Side-chain edits in a minibinder designed against a PaaX family regulator

The target is a PaaX family transcriptional regulator C-terminal domain-containing protein from Micrococcaceae, possibly represented here by a single domain.

Target sequence: MRPKVAQWWDLTALDEQFGDFLSLYGGAVQQWSALVGENPGDALAASTPELRREAFRYYIPMLTLWRRFPYRDPSLPLEYLPEGWKGPAARNAFLSTHRLIAPLAAAHAHELIHSGARLAAP

The site is largely helical. One stretch presents the target's hydrophobic Phe56, Tyr59, Ile60 and Leu63 alongside Thr64, Arg67 and Arg68, and another runs from His98 through several alanines to Leu112 and Ile113. The binder has 69 residues and meets this surface mainly through its first and third helices.

Starting binder: SSFENLLTPEGLEELHEILYDGEENGNADEVLEEIEEMSKEEGENFSKVAREIVRIIAETYEELRKALQ

This is the structural model for those sequences.
Amino acid sequence: MRPKVAQWWDLTALDEQFGDFLSLYGGAVQQWSALVGENPGDALAASTPELRREAFRYYIPMLTLWRRFPYRDPSLPLEYLPEGWKGPAARNAFLSTHRLIAPLAAAHAHELIHSGARLAAP
Amino acid sequence: SSFENLLTPEGLEELHEILYDGEENGNADEVLEEIEEMSKEEGENFSKVAREIVRIIAETYEELRKALQ
Repeated sequence: MRPKVAQWWDLTALDEQFGDFLSLYGGAVQQWSALVGENPGDALAASTPELRREAFRYYIPMLTLWRRFPYRDPSLPLEYLPEGWKGPAARNAFLSTHRLIAPLAAAHAHELIHSGARLAAP
Repeated sequence: SSFENLLTPEGLEELHEILYDGEENGNADEVLEEIEEMSKEEGENFSKVAREIVRIIAETYEELRKALQ
């Protein structure tokens, strides 16, 4: 049974937004794993300053688009969702990429914040 | 200091949320001024990171706006 017409329009628009996210980030974890491997701790430990900067510049736009979702769980059984519902795929793409590169991005921010203070100390 | 926690992945997410909310509400300049006031001991480098994040948020909106045309 389909939901009411207004609710269906809202779900269709949301699923298009999931599709847009997937077009940008659906392959992100595979691309980053090819650069840094699959283990975030090892990736961070082996990273260069340039790689951490690139992770930061990749991560912030991805997180920005993820925050634009008005909601990510419509609280309906799967049989009531639009055909080919992309919510789970988009969430998996975000979470897997986030887990891998957020430490790199944070390390870049940390280095920028503290670089001036450390130069003054020694 | 409360800003030391902003140097972890979780802290970066929190900073992004504050700046994202500021940009969405048209208040990014006020939020940046508050951050500058609160971060005087960490110096201007913290403010520069916050400004870079706001700039990236704004650039992301431009790309999204093109996609919605």

All structures and effects on binding reported here come from computation, not experiment. Each round edits the current lead, initially the starting binder, and is compared with it.

When it comes to Y20H with N45R, predicted binding gets much worse. The binder's Tyr20, in helix 1, had rested against the target's Thr64, Arg67 and Arg68, and its loop residue Asn45 against Ile113. The variant has no reliable placement, so its contacts are unknown and neither edit can be singled out.

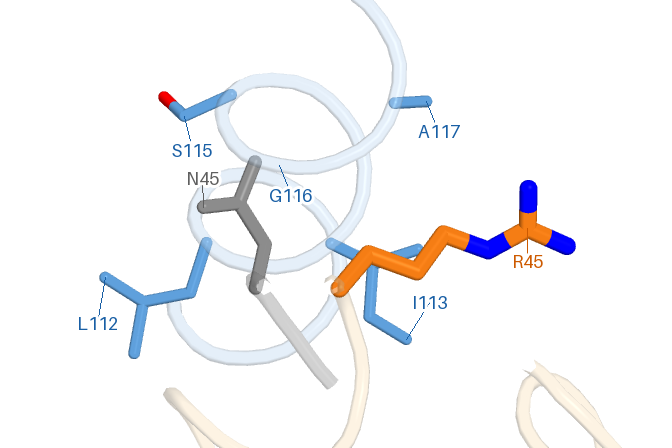
N45R near the target's Leu112, Ile113 and Ser115, with the old side chain gray, the new one orange and target residues blue. Each close-up shows one of several predicted models, with close polar atoms joined by dashes; the description keeps to bonds found in a majority of the models.

Following F46M and T60W, both in helix 3, the target is predicted to be bound far less well. The binder's Phe46 had covered the target's Ile113, and Thr60 had met Thr64 and Leu65. Again no dependable complex emerges. Tryptophan may be too bulky for a place that held threonine.

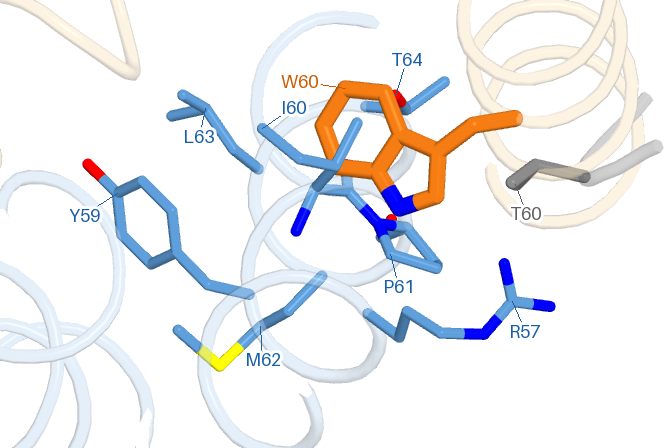
T60W, overlaid on the earlier pose, near the target's Ile60, Pro61 and Thr64.

In the model, L12R with E17F leaves the binder holding the target much less tightly. In helix 1, Leu12 had nestled among the target's Phe56, Tyr59, Ala105 and Ala106, while Glu17 lay against Arg67. The variant's position is uncertain, but burying a charge in that hydrophobic pocket would plausibly be costly.

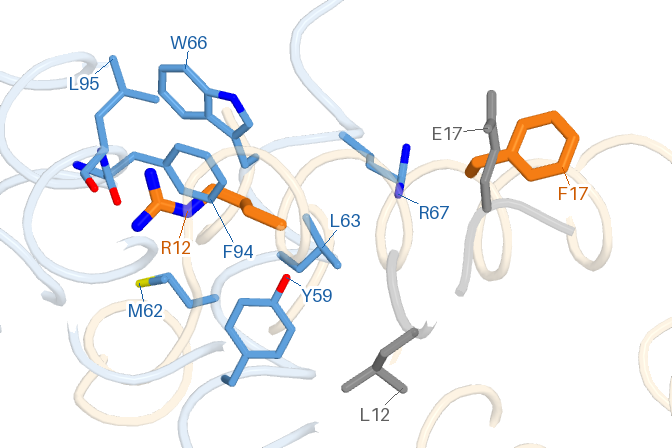
L12R and E17F, overlaid on the earlier pose, with the target's Tyr59, Leu63 and Arg67.

In the P9N/I53M variant, the computed hold on the target is far weaker. Where Pro9 of helix 1 touched the target's Ala102, Pro103 and Ala106, asparagine reaches only Ala102. Met53 keeps isoleucine's partners, Phe56 and Ile60, but the binder's Leu12 loses Phe56 and its Ile57 loses Thr64, suggesting a looser fit along both helices.

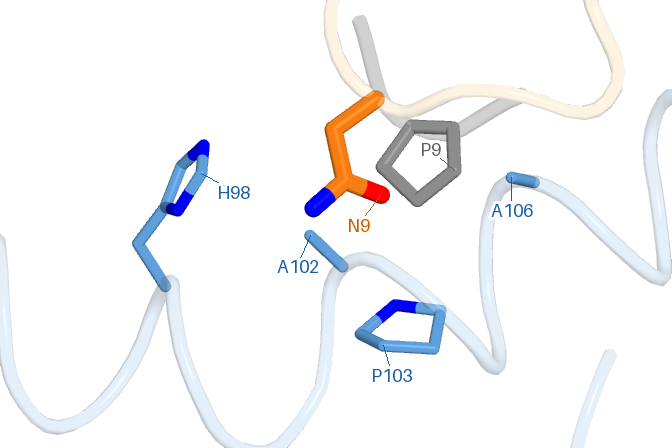
P9N beside the target's Ala102, Pro103 and Ala106.

Upon L12M and Y61W, the complex is predicted to form much less readily. The binder's Met12 exchanges the target's Tyr59 and Ala105 for Ala109, and nearby Pro9 loses Ala106. In helix 3, Trp61 adds the target's Thr64 to tyrosine's contact with Arg68. Both edits preserve the general chemistry, so shape may be the difficulty.

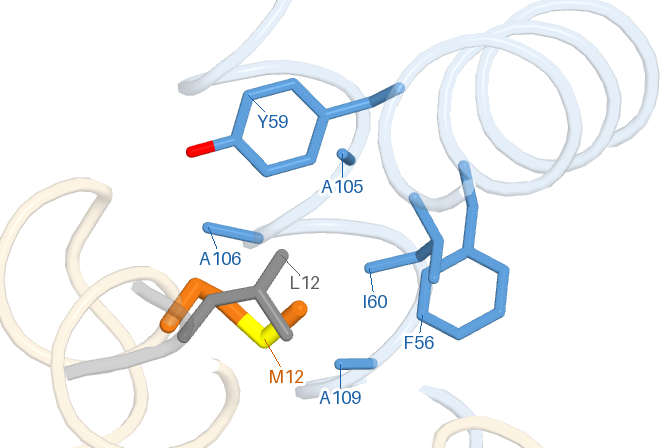
L12M among the target's Phe56, Tyr59, Ala106 and Ala109.

One would expect the L7S/L64I variant to bind more tightly than the current lead. In the binder's opening loop, Ser7 keeps the target's His110 but gives up Ile113, and Pro9 loses Ala106. In helix 3, Ile64 retains the target's Leu65 and trades Arg68 for Leu24, perhaps a better partner for an aliphatic side chain. Both edits are carried forward, their separate contributions unknown.

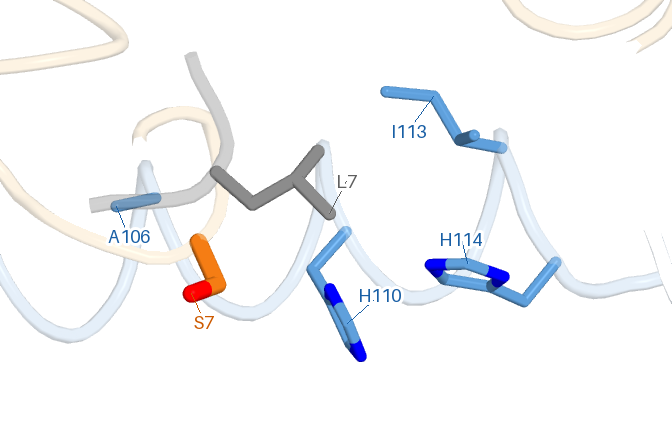
L7S near the target's His110 and Ile113.

With H16V and Y61E, modelled binding gets much worse. His16, in helix 1, had touched the target's Ile60, Leu63, Thr64 and Arg67, hydrogen-bonding to the last two. Valine keeps only Leu63, and the binder's Glu13 loses its backbone hydrogen bond to Arg67. Glu61 replaces tyrosine's packing on the target's Thr64 and Arg68 with a salt bridge to Arg68, which apparently cannot compensate.

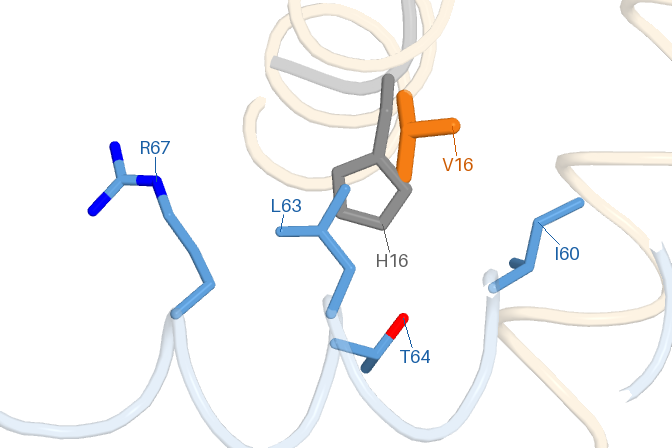
H16V facing the target's Ile60, Leu63, Thr64 and Arg67.

After L12A and Y61H, the target is expected to be bound far more weakly than by the current lead. No trustworthy pose remains. Alanine probably underfills the pocket that the binder's Leu12 occupied, although histidine may also be a poor substitute for Tyr61 against the target's Thr64 and Arg68.

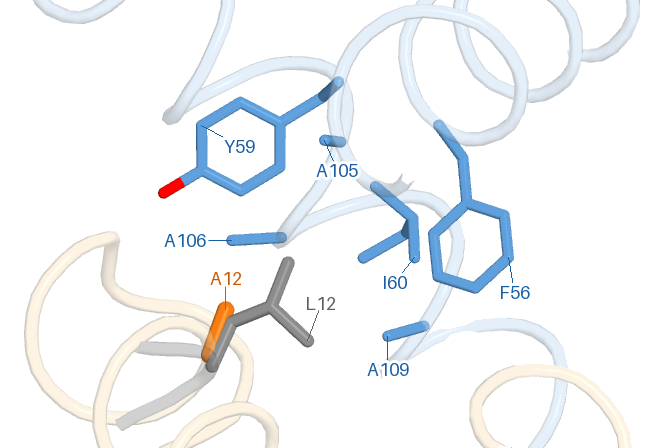
L12A at the pocket formed by the target's Phe56, Tyr59, Ile60, Ala105 and Ala106.

By prediction, F46Y with S47I leaves the binder gripping the target more tightly. At the start of helix 3, Tyr46 lies against the target's Ile113 as phenylalanine did, and neither serine nor isoleucine at position 47 makes lasting contact. The contacts do not explain the gain. Both edits join the current lead.

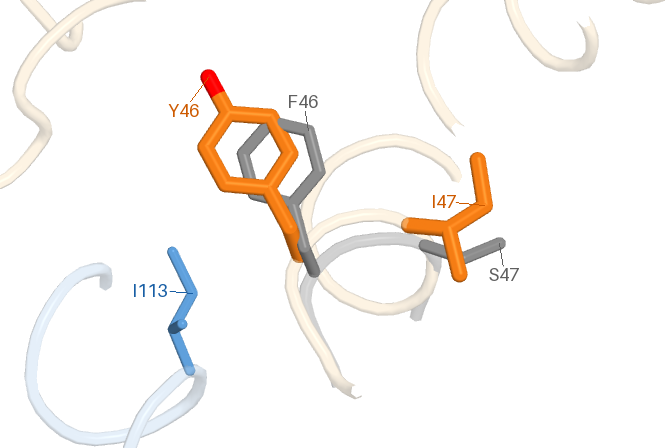
F46Y and S47I with the target's Ile113.

In the H16S/I64K variant, the predicted hold is much weaker. The binder's Ser16 only grazes the target's Ile60 and Thr64 and loses histidine's hydrogen bonds, while Lys64 abandons the hydrophobic Leu24 and Leu65. The binder's Glu13 and Glu17 gain salt bridges to the target's Arg67, but these seem a poor exchange for close packing.

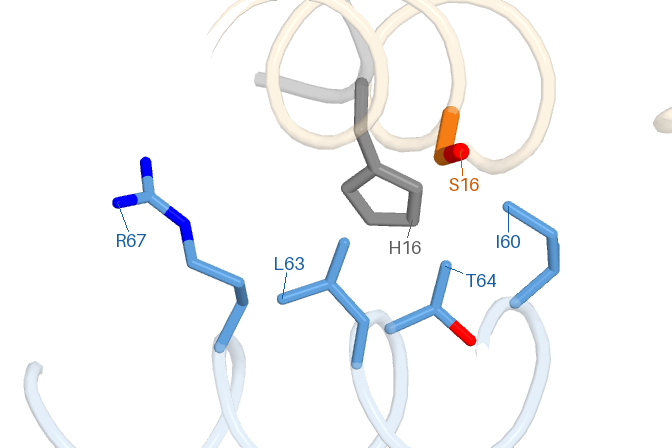
H16S opposite the target's Ile60, Leu63, Thr64 and Arg67.

Upon E13Y and Y61V, the modelled complex forms about as readily as before. Tyr13, in helix 1, gives up glutamate's hydrogen bond to the target's His98 and leans on Leu63 and Arg67, preserving the backbone bond to Arg67. The binder's Val61 merely brushes Thr64 and Arg68. Gains and losses may cancel, and the current lead stands.

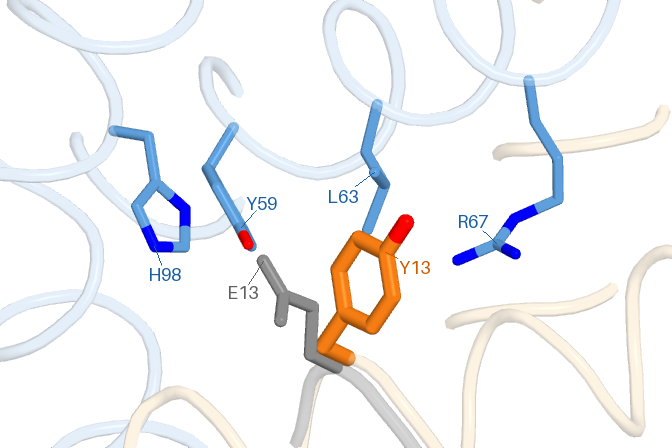
E13Y among the target's Tyr59, Leu63, Arg67 and His98.

One would expect the H16Y/L68I variant to bind about as tightly as the current lead. The binder's Tyr16 still covers the target's Ile60, Leu63 and Thr64 and hydrogen-bonds to Thr64, suggesting that another polar ring can serve here. It releases Arg67, which pairs with the binder's Glu17 and Asp21. At the end of helix 3, Ile68 loses leucine's contacts with the target's Asp20 and Leu24. Neither edit is kept.

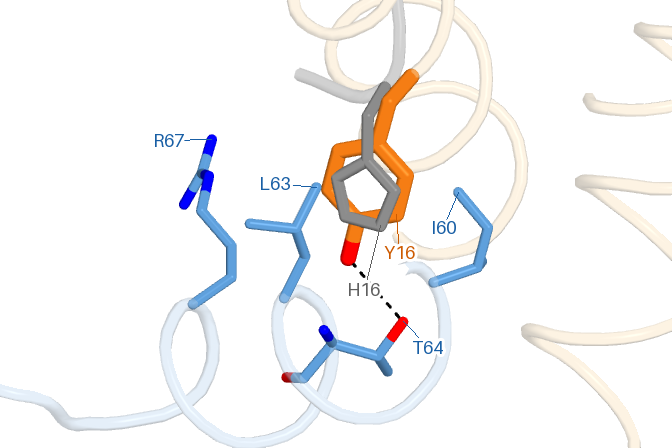
H16Y with the target's Ile60, Leu63, Thr64 and Arg67.

As for L12P with N45D, computed binding gets much worse. The binder's Pro12 retains only Ala106 of the target's pocket, and the pose shifts, though Asp45 still touches Ile113. Proline lacks leucine's reach and an amide hydrogen, so it may both vacate the pocket and distort helix 1.

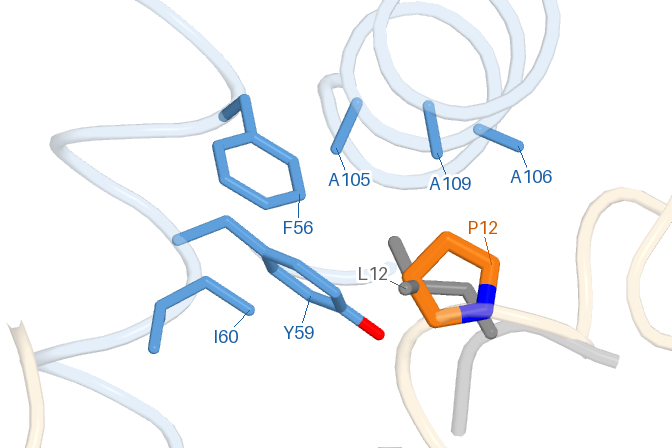
L12P near the target's Tyr59, Ile60, Ala105 and Ala106.

Following T8V and N45Q, the target is predicted to be bound less well. Both loop positions keep their contacts: the binder's Val8 skims the target's Ala106, as threonine did, and Gln45 rests on Ile113, as asparagine did. The contacts leave this decline unexplained.

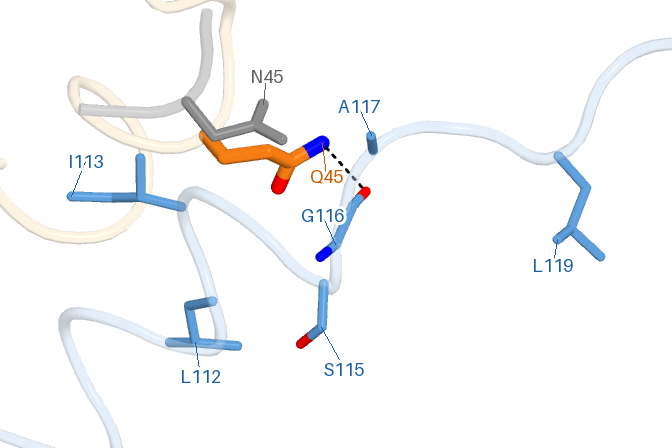
N45Q beside the target's Leu112, Ile113 and Ser115.

E17S with K48Q probably leaves the binder, as modelled, holding the target about as tightly. Ser17 has only a faint contact with the target's Arg67, where glutamate packed. In helix 3, Gln48 reaches the target's Leu112, which lysine did not steadily touch, and Glu52 and Ile56 gain Phe56. These changes may offset one another, and neither edit is retained.

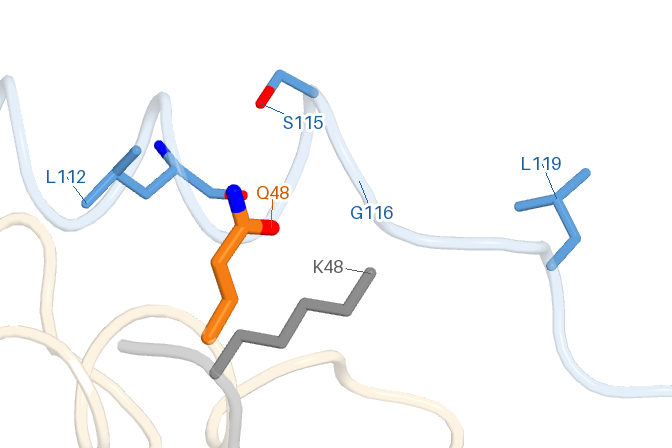
K48Q near the target's Leu112 and Ser115.

In the V54A/L68F variant, the computed hold is essentially unchanged. Position 54 of helix 3 has no lasting target contact with either side chain. The binder's Phe68 keeps the target's Asp20 but loses Leu24, while Ile64 gains Arg68. The helix end appears tolerant, and the current lead remains.

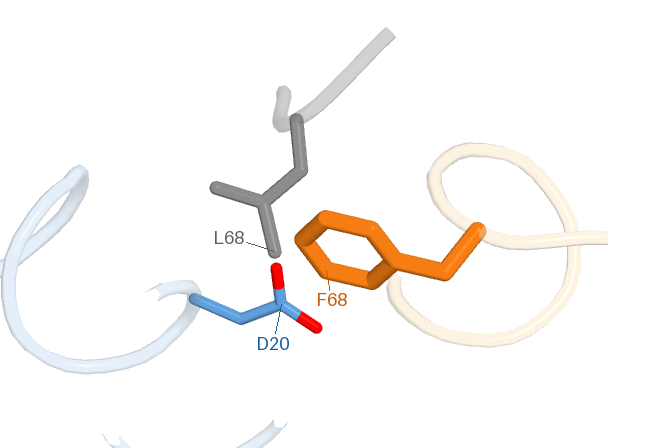
L68F beside the target's Asp20, with the old binder overlaid on the new pose.

Upon H16N and A67Y, the complex is expected to form far less readily. The binder's Asn16 keeps the target's Ile60 and a hydrogen bond to Thr64 but loses Leu63 and Arg67. In helix 3, Tyr67 settles against the target's Asp20 and Leu24, improving on alanine's glancing contact with Leu24. Taken with the earlier rounds, this suggests that position 16 needs a ring's bulk as well as hydrogen bonding.

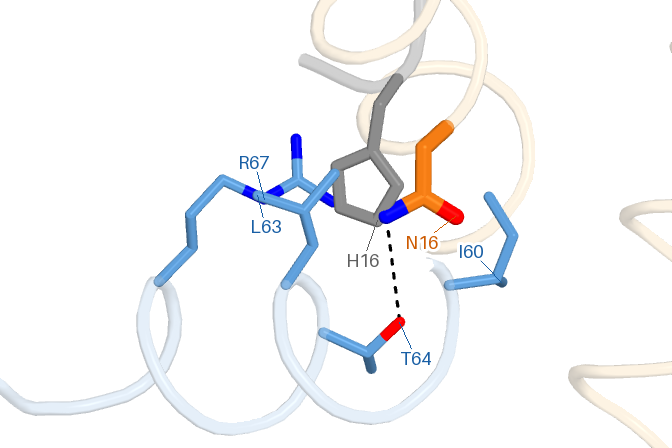
H16N facing the target's Ile60, Leu63, Thr64 and Arg67.

One would expect the E42V/I56P variant to bind more weakly than the current lead. Val42, in helix 2, loses glutamate's marginal contacts with the target's Ile113 and His114. The binder's Pro56 keeps the target's Ile60 but not Pro61. A proline within helix 3 may strain it, despite new contacts from the binder's Lys48, Val49 and Glu52.

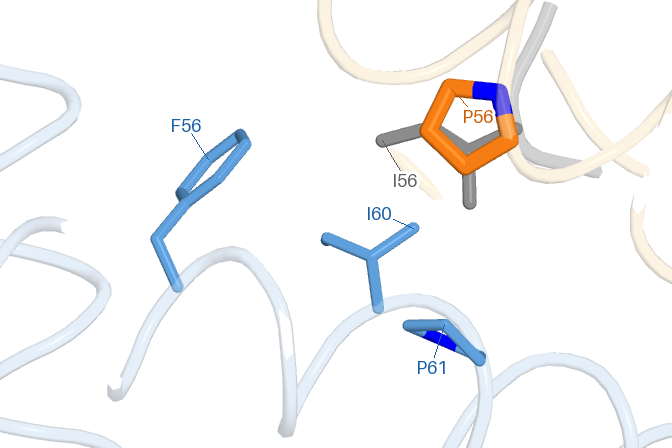
I56P against the target's Phe56, Ile60 and Pro61.

When it comes to E44K with A67R, predicted binding gets better. The binder's loop residue Lys44 reaches the target's Ile113, which glutamate did not steadily touch, and Arg67 packs on the Leu24 that alanine grazed. Long side chains can offer their aliphatic stems to such hydrophobic partners. The binder's Asn45 also gains a backbone-to-backbone hydrogen bond with Ile113, Glu13 bonds to Tyr59, and Lys48 meets Leu112. Both edits are kept, with the credit shared.

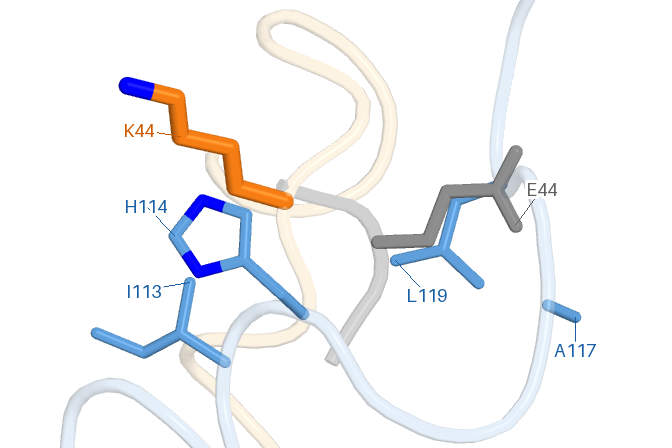
E44K near the target's Ile113 and His114.

The best design overall carries L7S, E44K, F46Y, S47I, L64I and A67R. It has a confidently modelled interface and is predicted to bind far better than the starting binder.

Final binder: SSFENLSTPEGLEELHEILYDGEENGNADEVLEEIEEMSKEEGKNYIKVAREIVRIIAETYEEIRKRLQ

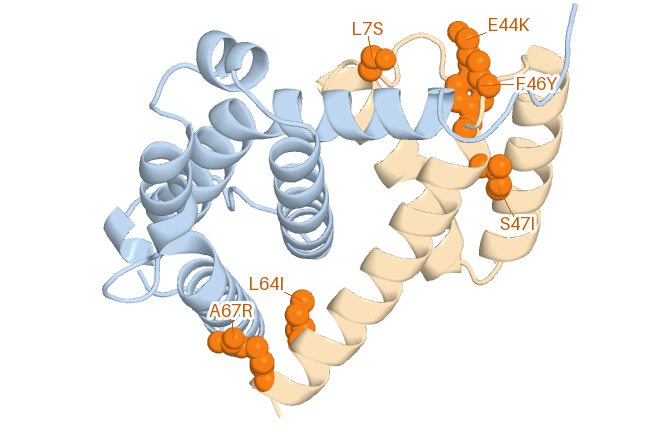
The final complex, with the target pale blue, the binder pale orange and side chains that differ from the start as orange spheres.

Because edits always came in pairs, preferences at single positions are inferences. In helix 1, the predictions favor leucine at binder position 12, filling the pocket by the target's Phe56, Tyr59, Ala105 and Ala106. They also favor a hydrogen-bonding ring, histidine or tyrosine, at position 16, over the target's Ile60, Leu63 and Thr64. The binder's Pro9 and Tyr20 flank these anchors and appear worth keeping.

Along helix 3, the predictions favor aliphatic side chains at 49, 53, 56, 57 and 64 and a compact threonine at 60, covering the target's surface from Phe56 to Leu65. The binder's Lys44, Asn45 and Tyr46 gather around the target's Ile113, and its Arg67 reaches Leu24, while positions 54 and 68 look permissive. The models argue against replacing the binder's Leu12 or Asn45, shrinking His16, placing proline inside an interface helix, or giving up close packing for salt bridges to the target's arginines.